A phenylalanine flanked by a tyrosine and an arginine is the landmark of this site on an ABC transporter domain-containing protein from the Terrabacteria group. It sits on a helix, with other helices, strands and loops completing the surface offered to a 63-residue minibinder.

Target sequence: MSTSPILEIEALSLATKSNETLVDNVGFSLNKGESLGLVGESGSGKSLTLRAILGLLPHGVRQTGGVIKSEVSSAMVFQDPRGALDPLCPVVKQLAEVVYFRQKVSRKASRVVALELLEMLGLPDSLKRTDRYPSQLSGGQCQRIVIAIALACKPGILLCDEPTTALDVTVQRQIIETIARLQQELGFAMVFVTHNLAVAAAMCSKLAVMKKGQIVEHGNTLNVLQNPQNPYTQMLINSVLPLPELEGSGQLWS

Starting binder: MKEDIKEMLEKKIEEIRKKYGEDLEEEVEFLEEMKEKDLTEMSDDEAIKWIHMVFFPKQLAKL

Computed backbone of the complex, before any changes:
Amino acid sequence: MSTSPILEIEALSLATKSNETLVDNVGFSLNKGESLGLVGESGSGKSLTLRAILGLLPHGVRQTGGVIKSEVSSAMVFQDPRGALDPLCPVVKQLAEVVYFRQKVSRKASRVVALELLEMLGLPDSLKRTDRYPSQLSGGQCQRIVIAIALACKPGILLCDEPTTALDVTVQRQIIETIARLQQELGFAMVFVTHNLAVAAAMCSKLAVMKKGQIVEHGNTLNVLQNPQNPYTQMLINSVLPLPELEGSGQLWS
Amino acid sequence: MKEDIKEMLEKKIEEIRKKYGEDLEEEVEFLEEMKEKDLTEMSDDEAIKWIHMVFFPKQLAKL
């Protein structure tokens, strides 16, 4: 019994206006509630692939081939949480404005929804009484606000662009656990872009390894980790993760 | 579009044009078209694109 994918990418190619290839013949699919980890070094085309899915390619980049088919809308969680937030606007106010515009409710109702999102994301109850500027919050708290803003868009697919890279290790774990819990509760699918194979393996049931604009390996996370076929994948596994015994285990990460 | 939203959007478009110039030229053109629409007339994809352009111009100008 197969389900229809909510996202299909077939032979996607992206290039500069001068025809320099940036992404070359990339393909994958995603079912409702699934998570795909897109892993590779900086400049491999990971973030551009997210931007193509979002429909907002950077200036000077165009799609030169392929098809992106999506049954649902996507929203993006950007890498630098402080840089993503308006430093001159309190965070609850920023979140409520997104709710107001996206969900088309009254300003009073948008604040109620914003506070519910803050609660879902584990932000302190004191924000209900006293709004804060981004500078008054930790990096992890700022990232939870950025995730809340993305969720205020009510996406079917959450596009995460290096969402933990700017945070310390303890906070990274907390953010990962929060995203995983919310995915279970809300049912969105996810494309999780990172250079950190360990994080992708912890978050995602499927992995795709990108190098120089191409997917060089993809498949079920455990199979990719246990039976890497491409030398680049083997190198990433050997240099970042110990090779644990993964047979029959869902305990790589907890 | 409600007058307070249209005024906010005009201000945002001017800020984006000043700060990001030609990096977001197509985004600015989209926002100019959308400011004449009622929010209830936008598709889900248009609304989400609009939100990303209005709230995250710095991030969209990168890459």

Every structure and binding outcome here came from computation, and none was measured. Each design carried mutations in the binder and was compared with the baseline, meaning the best design up to that point.

## Design 1: Asp44 and His52

Aspartate 44 to glutamate and histidine 52 to tryptophan both altered the binder's third helix. Asp44 had formed a salt bridge with target Arg102, while His52 lay among target Leu54, Leu56, Ala75 and Phe78 and hydrogen-bonded to the backbone of Met76.

The design scored far below the baseline, with no reliable binding arrangement. Tryptophan may have been too large for the histidine's niche, though the two effects could not be separated.

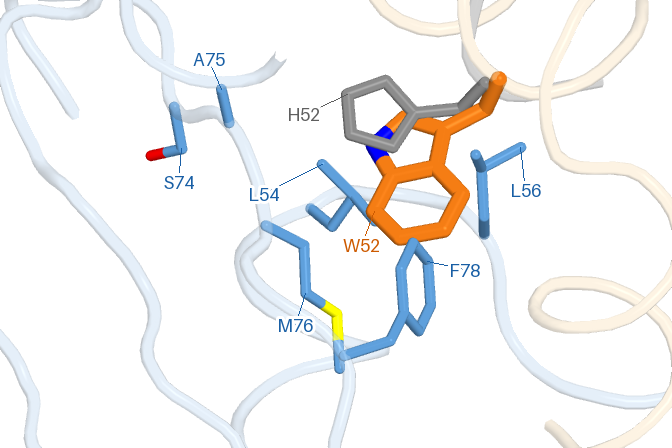
Histidine 52 to tryptophan, overlaid on the baseline pose near target Leu54, Met76 and Phe78, with the old side chain gray, the new one orange and target residues blue. Here and below, any dashes link polar atoms that lie close in one sampled model; the discussion ignores those that don't recur across predictions.

## Design 2: Lys2 and Lys12

Lysine 2 to alanine was paired with lysine 12 to isoleucine. Lys2, in the opening loop, had only brushed target Tyr100, and Lys12, in the first helix, had no consistent partner.

Predicted affinity decreased sharply, and the binder's placement became uncertain. Such sparse contacts did not explain the loss.

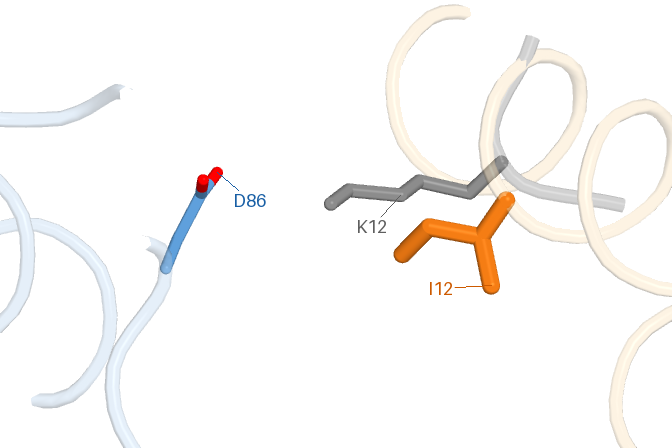
Lysine 12 to isoleucine, overlaid on the baseline pose beside target Asp86.

## Design 3: Leu63

Leucine 63 to tyrosine changed the binder's C-terminal residue, which had grazed target Ser47, Arg51 and Pro58.

This design underperformed in silico and could not be positioned with confidence. A larger, more polar ring perhaps fitted poorly at this edge.

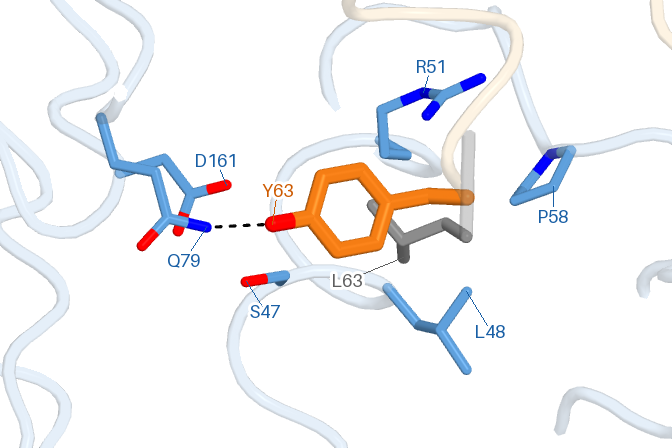
Leucine 63 to tyrosine near target Ser47, Arg51 and Pro58.

## Design 4: Gln59

In the fourth helix, glutamine 59 to valine replaced a residue that rested against target Phe78 and Ala84 and hydrogen-bonded to the backbone of Gly83.

The result was inferior by the score, and its binding mode was unresolved. Valine's short, nonpolar side chain cannot make that hydrogen bond, a plausible reason for the decline.

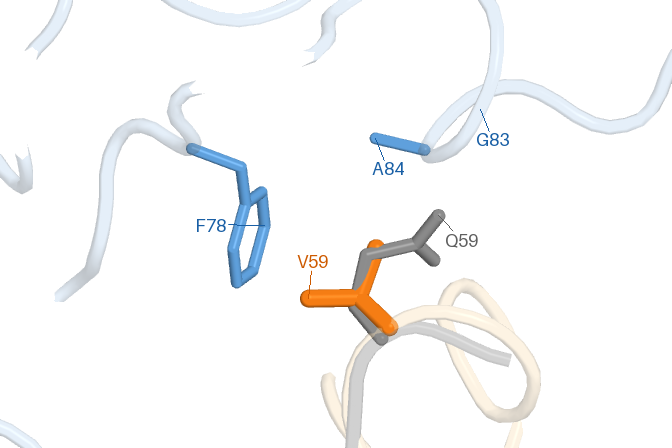
Glutamine 59 to valine beside target Phe78, Gly83 and Ala84.

## Design 5: Ile51 and Leu60

Isoleucine 51 to leucine came with leucine 60 to aspartate. From the third helix, Ile51 had contacted target Val98, Arg102 and Cys153. From the fourth, Leu60 had covered target Leu56 and Phe78 and made a backbone hydrogen bond with Arg51.

The pair scored far below the baseline and gave no dependable complex. A charge placed against hydrophobic residues was the likelier culprit, but the reshaping at position 51 may also have mattered.

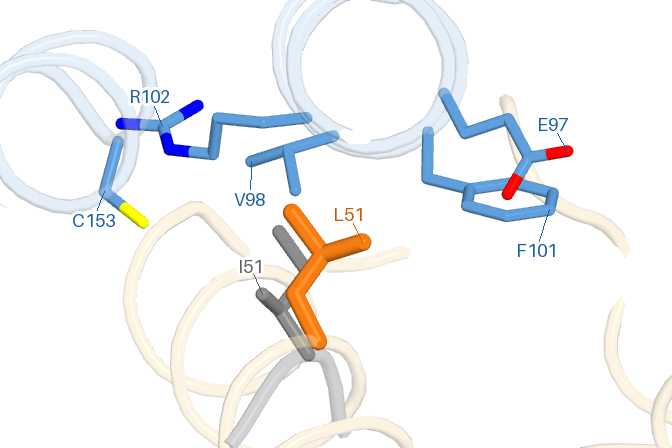
Isoleucine 51 to leucine, overlaid on the baseline pose among target Val98, Phe101, Arg102 and Cys153.

## Design 6: Lys49

Lysine 49 to phenylalanine put a ring on the third helix, where the lysine had lain along target Gly55 and Leu56.

A large decrease in predicted affinity followed, leaving the binder's position in doubt. That target loop may accommodate a slender, flexible chain more easily than a rigid ring.

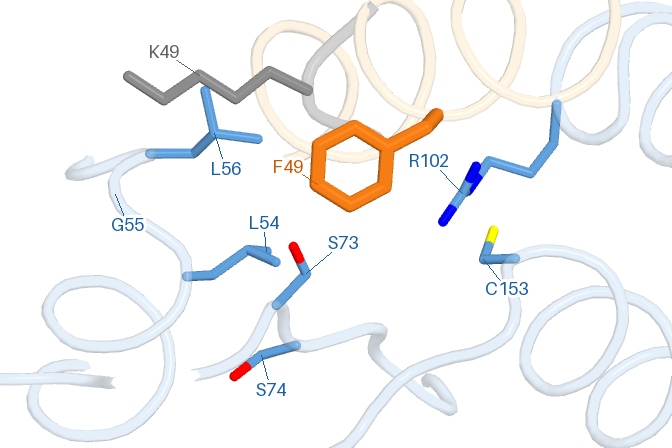
Lysine 49 to phenylalanine, overlaid on the baseline pose near target Leu54, Gly55 and Leu56.

## Design 7: Glu22

Glutamate 22 to asparagine removed a charge from the second helix, at a point of faint contact with target His59.

The design scored about level with the baseline and was not kept. Asn22 made a backbone hydrogen bond with target His59, which apparently added little at this peripheral spot.

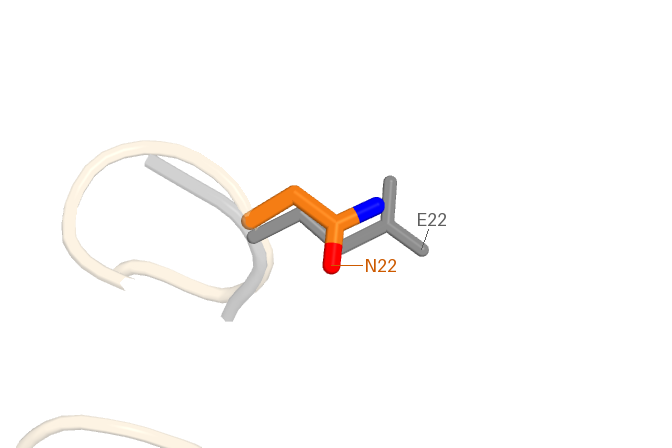
Glutamate 22 to asparagine, with no target residue near enough to be drawn.

## Design 8: Leu60

Leucine 60 to isoleucine moved a branch in the side chain that covered target Leu56 and Phe78.

Predicted affinity was essentially unchanged, so leucine stayed. Ile60 preserved that packing and the backbone hydrogen bond with target Arg51, although binder Lys49 lost contact with target Gly55. The patch seemed to accept either hydrophobic shape.

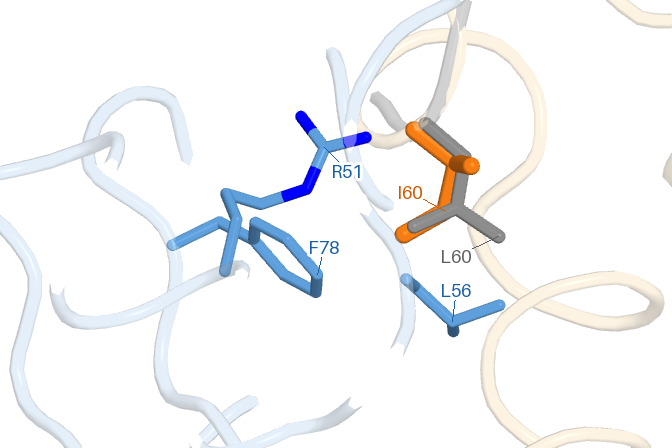
Leucine 60 to isoleucine against target Arg51, Leu56 and Phe78.

## Design 9: Glu22 and His52

This design combined glutamate 22 to threonine with histidine 52 to isoleucine. Glu22 had skimmed target His59, whereas His52 had reached between hydrophobic side chains to the backbone of target Met76.

It underperformed heavily in silico, and no trustworthy pose emerged. Isoleucine offers neither a flat ring nor a side-chain hydrogen bond, which made position 52 the stronger suspect without clearing Thr22.

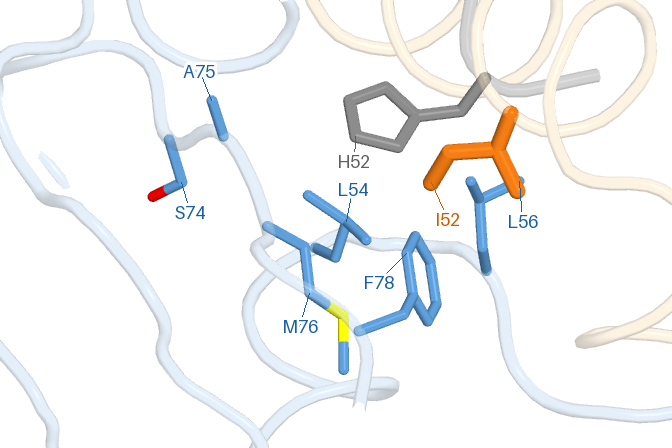
Histidine 52 to isoleucine among target Leu54, Leu56, Met76 and Phe78.

## Design 10: Lys12 and His52

Lysine 12 to histidine accompanied histidine 52 to serine. Lys12 had lacked a regular contact, while His52 had filled the niche beside target Leu56 and Phe78.

By the score, the design was far inferior, again without a settled pose. Serine can hydrogen-bond but was probably too short to fill the niche. The share owed to position 12 remained unknown.

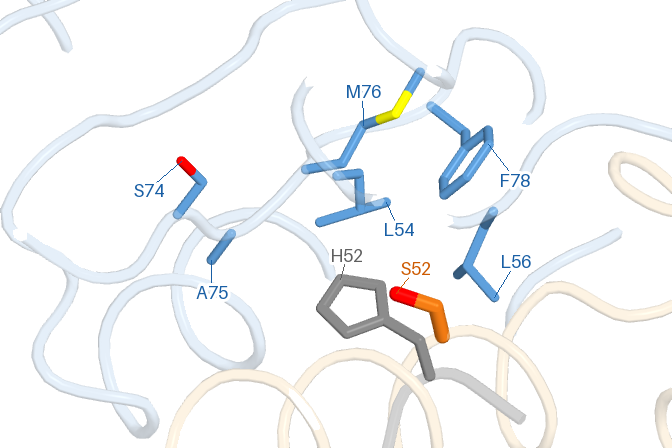
Histidine 52 to serine near target Leu56, Ala75, Met76 and Phe78.

## Design 11: Ile48

Isoleucine 48 to valine trimmed a carbon from a third-helix residue that leaned on target Cys153.

The two versions performed about equally in silico, and the baseline stood. Val48 made only light contact with target Leu54, Ser73, Ser74 and Arg102, while binder Leu60 gained packing against target Arg51. Close contact between position 48 and the cysteine appeared dispensable.

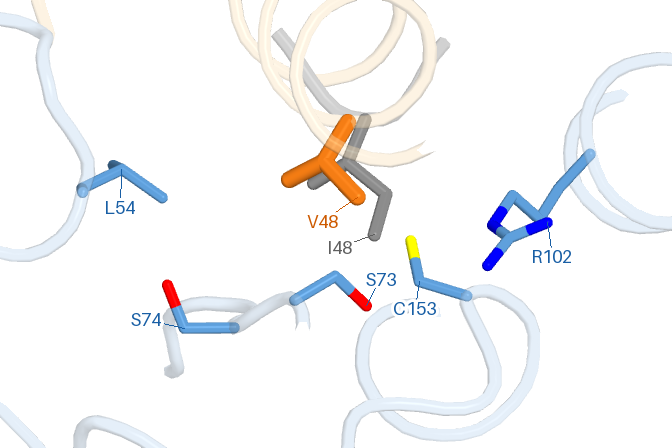
Isoleucine 48 to valine near target Ser73, Arg102 and Cys153.

## Design 12: Asp44

Aspartate 44 to tryptophan exchanged the salt-bridge partner of target Arg102 for a large aromatic side chain.

Predicted affinity decreased steeply, and the complex could not be modelled reliably. The lost charge pairing, the added bulk or both could have been responsible. Glutamate had kept the charge in design 1, but the accompanying mutation obscured its effect.

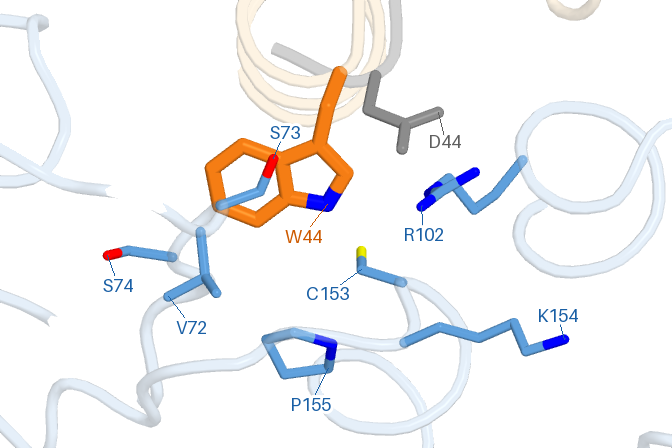
Aspartate 44 to tryptophan, overlaid on the baseline pose near target Ser73, Arg102 and Lys154.

## Design 13: Phe55 and Leu60

Phenylalanine 55 to histidine was joined by leucine 60 to aspartate. Phe55, in the third helix, had pressed against target Glu97, Val98 and Phe101, and Leu60 against target Leu56 and Phe78.

The design scored far below the baseline, its placement unclear. Both mutations made hydrophobic contacts more polar. Asp60 had also featured in the large loss of design 5, which was suggestive but did not isolate it.

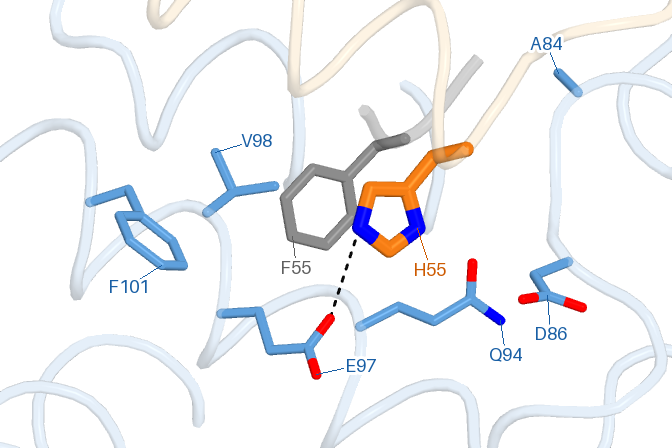
Phenylalanine 55 to histidine beside target Glu97, Val98 and Phe101.

## Design 14: Ile5

Isoleucine 5 to glutamate introduced a charge into the first helix, where Ile5 had rested on target Tyr100 and Phe101.

Predicted affinity increased greatly, and this became the baseline. Glu5 still lay against both rings and added a hydrogen bond to Tyr100. Elsewhere, binder Glu22 gained a backbone hydrogen bond with target His59 and binder Ile48 met target Ser73, while binder Asp4 lost its salt bridge to target Arg107.

Glutamate probably suited the spot because its carbon stem could preserve the packing while its tip satisfied a polar partner.

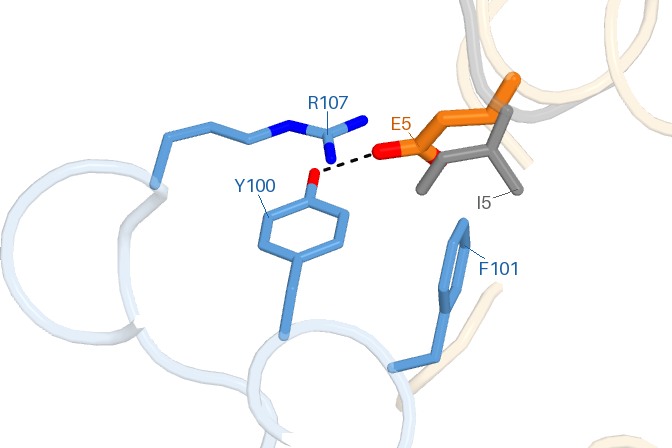
Isoleucine 5 to glutamate near target Tyr100, Phe101 and Arg107.

## Design 15: Trp50

With Glu5 in place, tryptophan 50 to leucine shrank a third-helix side chain that had sat against target Phe101.

The design outperformed the baseline in silico and replaced it. Leu50 scarcely reached Phe101, but binder Asp4 regained its salt bridge, and binder Leu39 and Asp44 settled against target Tyr100 and Arg102, respectively. Binder Ile48 lost its packing with target Ser73, as did binder Lys49 with target Gly55. Removing the bulky ring may have let neighboring residues sit closer to the target helix.

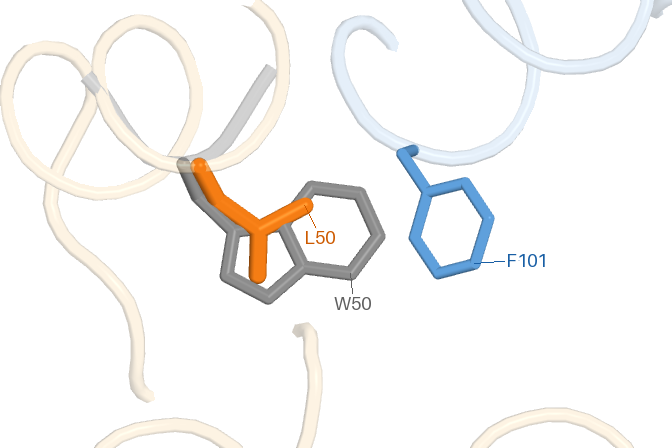
Tryptophan 50 to leucine beside target Phe101.

## Design 16: Leu39

Leucine 39 to phenylalanine enlarged a loop residue in contact with target Tyr100 and Phe101.

It scored below the baseline and was dropped. Phe39 kept those partners and also lay against target Lys104, and binder Lys49 recovered target Gly55. However, binder Glu5 lost its packing on the target's rings and took over the salt bridge to target Arg107 from binder Asp4. The larger residue may have crowded the first helix.

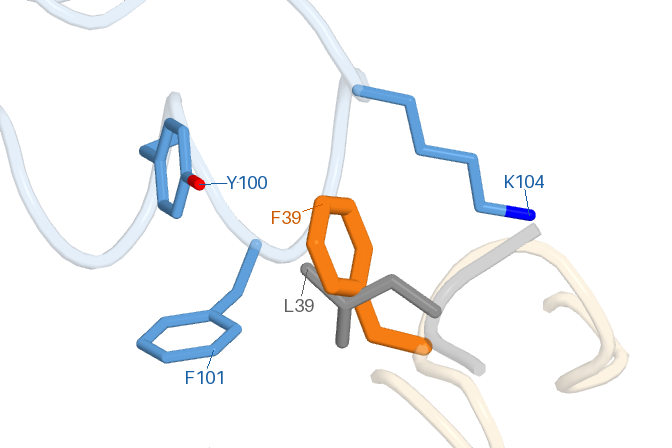
Leucine 39 to phenylalanine near target Tyr100, Phe101 and Lys104.

## Design 17: Met8 and Asp23

Methionine 8 to phenylalanine arrived with aspartate 23 to lysine. Met8, in the first helix, had touched target Phe101, and Asp23, in the second, had only grazed target His59.

The pair was superior by the score, and both mutations were carried forward. Phe8 lay against Phe101, Lys23 stayed in marginal contact with His59, and binder Lys49 regained target Gly55. Ring-to-ring packing was a reasonable explanation, although the charge reversal could also have contributed.

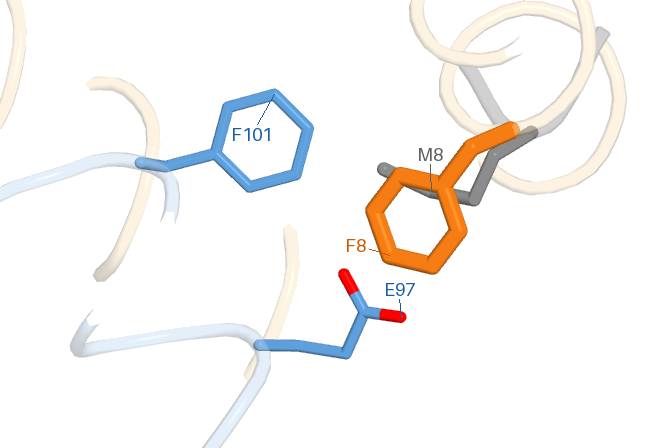
Methionine 8 to phenylalanine beside target Glu97 and Phe101.

## Design 18: Lys2 and Ile51

Lysine 2 to asparagine was combined with isoleucine 51 to glutamate. Lys2 had brushed target Tyr100, while Ile51 was nestled among target Val98, Phe101, Arg102 and Cys153.

Predicted affinity decreased by a wide margin, and neither mutation was kept. Asn2 still hardly met Tyr100. Glu51 formed a salt bridge with Arg102 and stayed against Val98, but gave up Phe101 and Cys153. Binder Phe8 and Phe55 gained packing on target Glu97 and Phe101, respectively, yet binder Asp4 lost its salt bridge, Glu5 slipped off target Phe101 and Leu39 left target Tyr100.

Burying a carboxylate probably cost more than the new salt bridge repaid, though Glu51 was not tested alone.

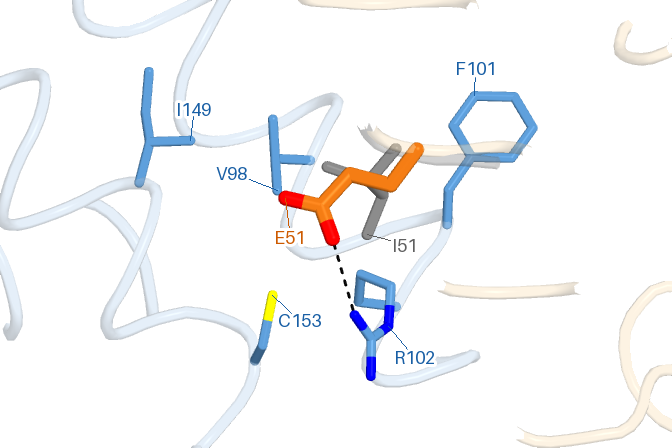
Isoleucine 51 to glutamate among target Val98, Phe101, Arg102 and Cys153.

## The best design

Design 17 was the best overall, scoring far above the start with a confidently predicted interface. It carried isoleucine 5 to glutamate, methionine 8 to phenylalanine, aspartate 23 to lysine and tryptophan 50 to leucine.

Final sequence: MKEDEKEFLEKKIEEIRKKYGEKLEEEVEFLEEMKEKDLTEMSDDEAIKLIHMVFFPKQLAKL

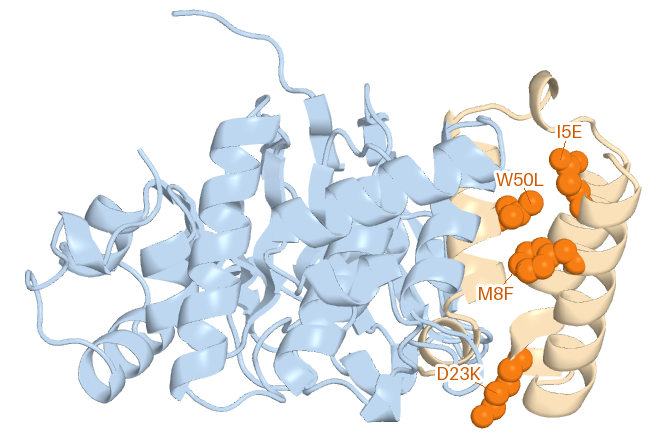
The whole final complex, with the target pale blue, the binder pale orange and the side chains that differ from the start as orange spheres.

## What this target wants from a binder

Around target Tyr100 and Phe101, the predictions favored a binder glutamate at position 5 that could both pack and hydrogen-bond, and leucine over the larger aromatics tried at 39 and 50. Phenylalanine at 8 was favored in company with lysine at 23.

The binder's third and fourth helices carried much of the remaining modelled interface. The top designs kept hydrophobic Ile51 and Phe55 against target Val98, His52 and Gln59 reaching the target backbone, and Asp44 paired with target Arg102. Binder Phe56 covered target Phe78, Ala84 and Ile149 but was never varied, and the evidence for positions 51, 52 and 55 came only from paired mutations. Leucine and isoleucine served about equally at 60, as did isoleucine and valine at 48.

The predictions argued against bulky rings at binder positions 44, 49 and 63 and against valine at 59. More tentatively, they favored leaving His52 in place and keeping acidic side chains out of positions 51 and 60, even where a salt bridge was within reach.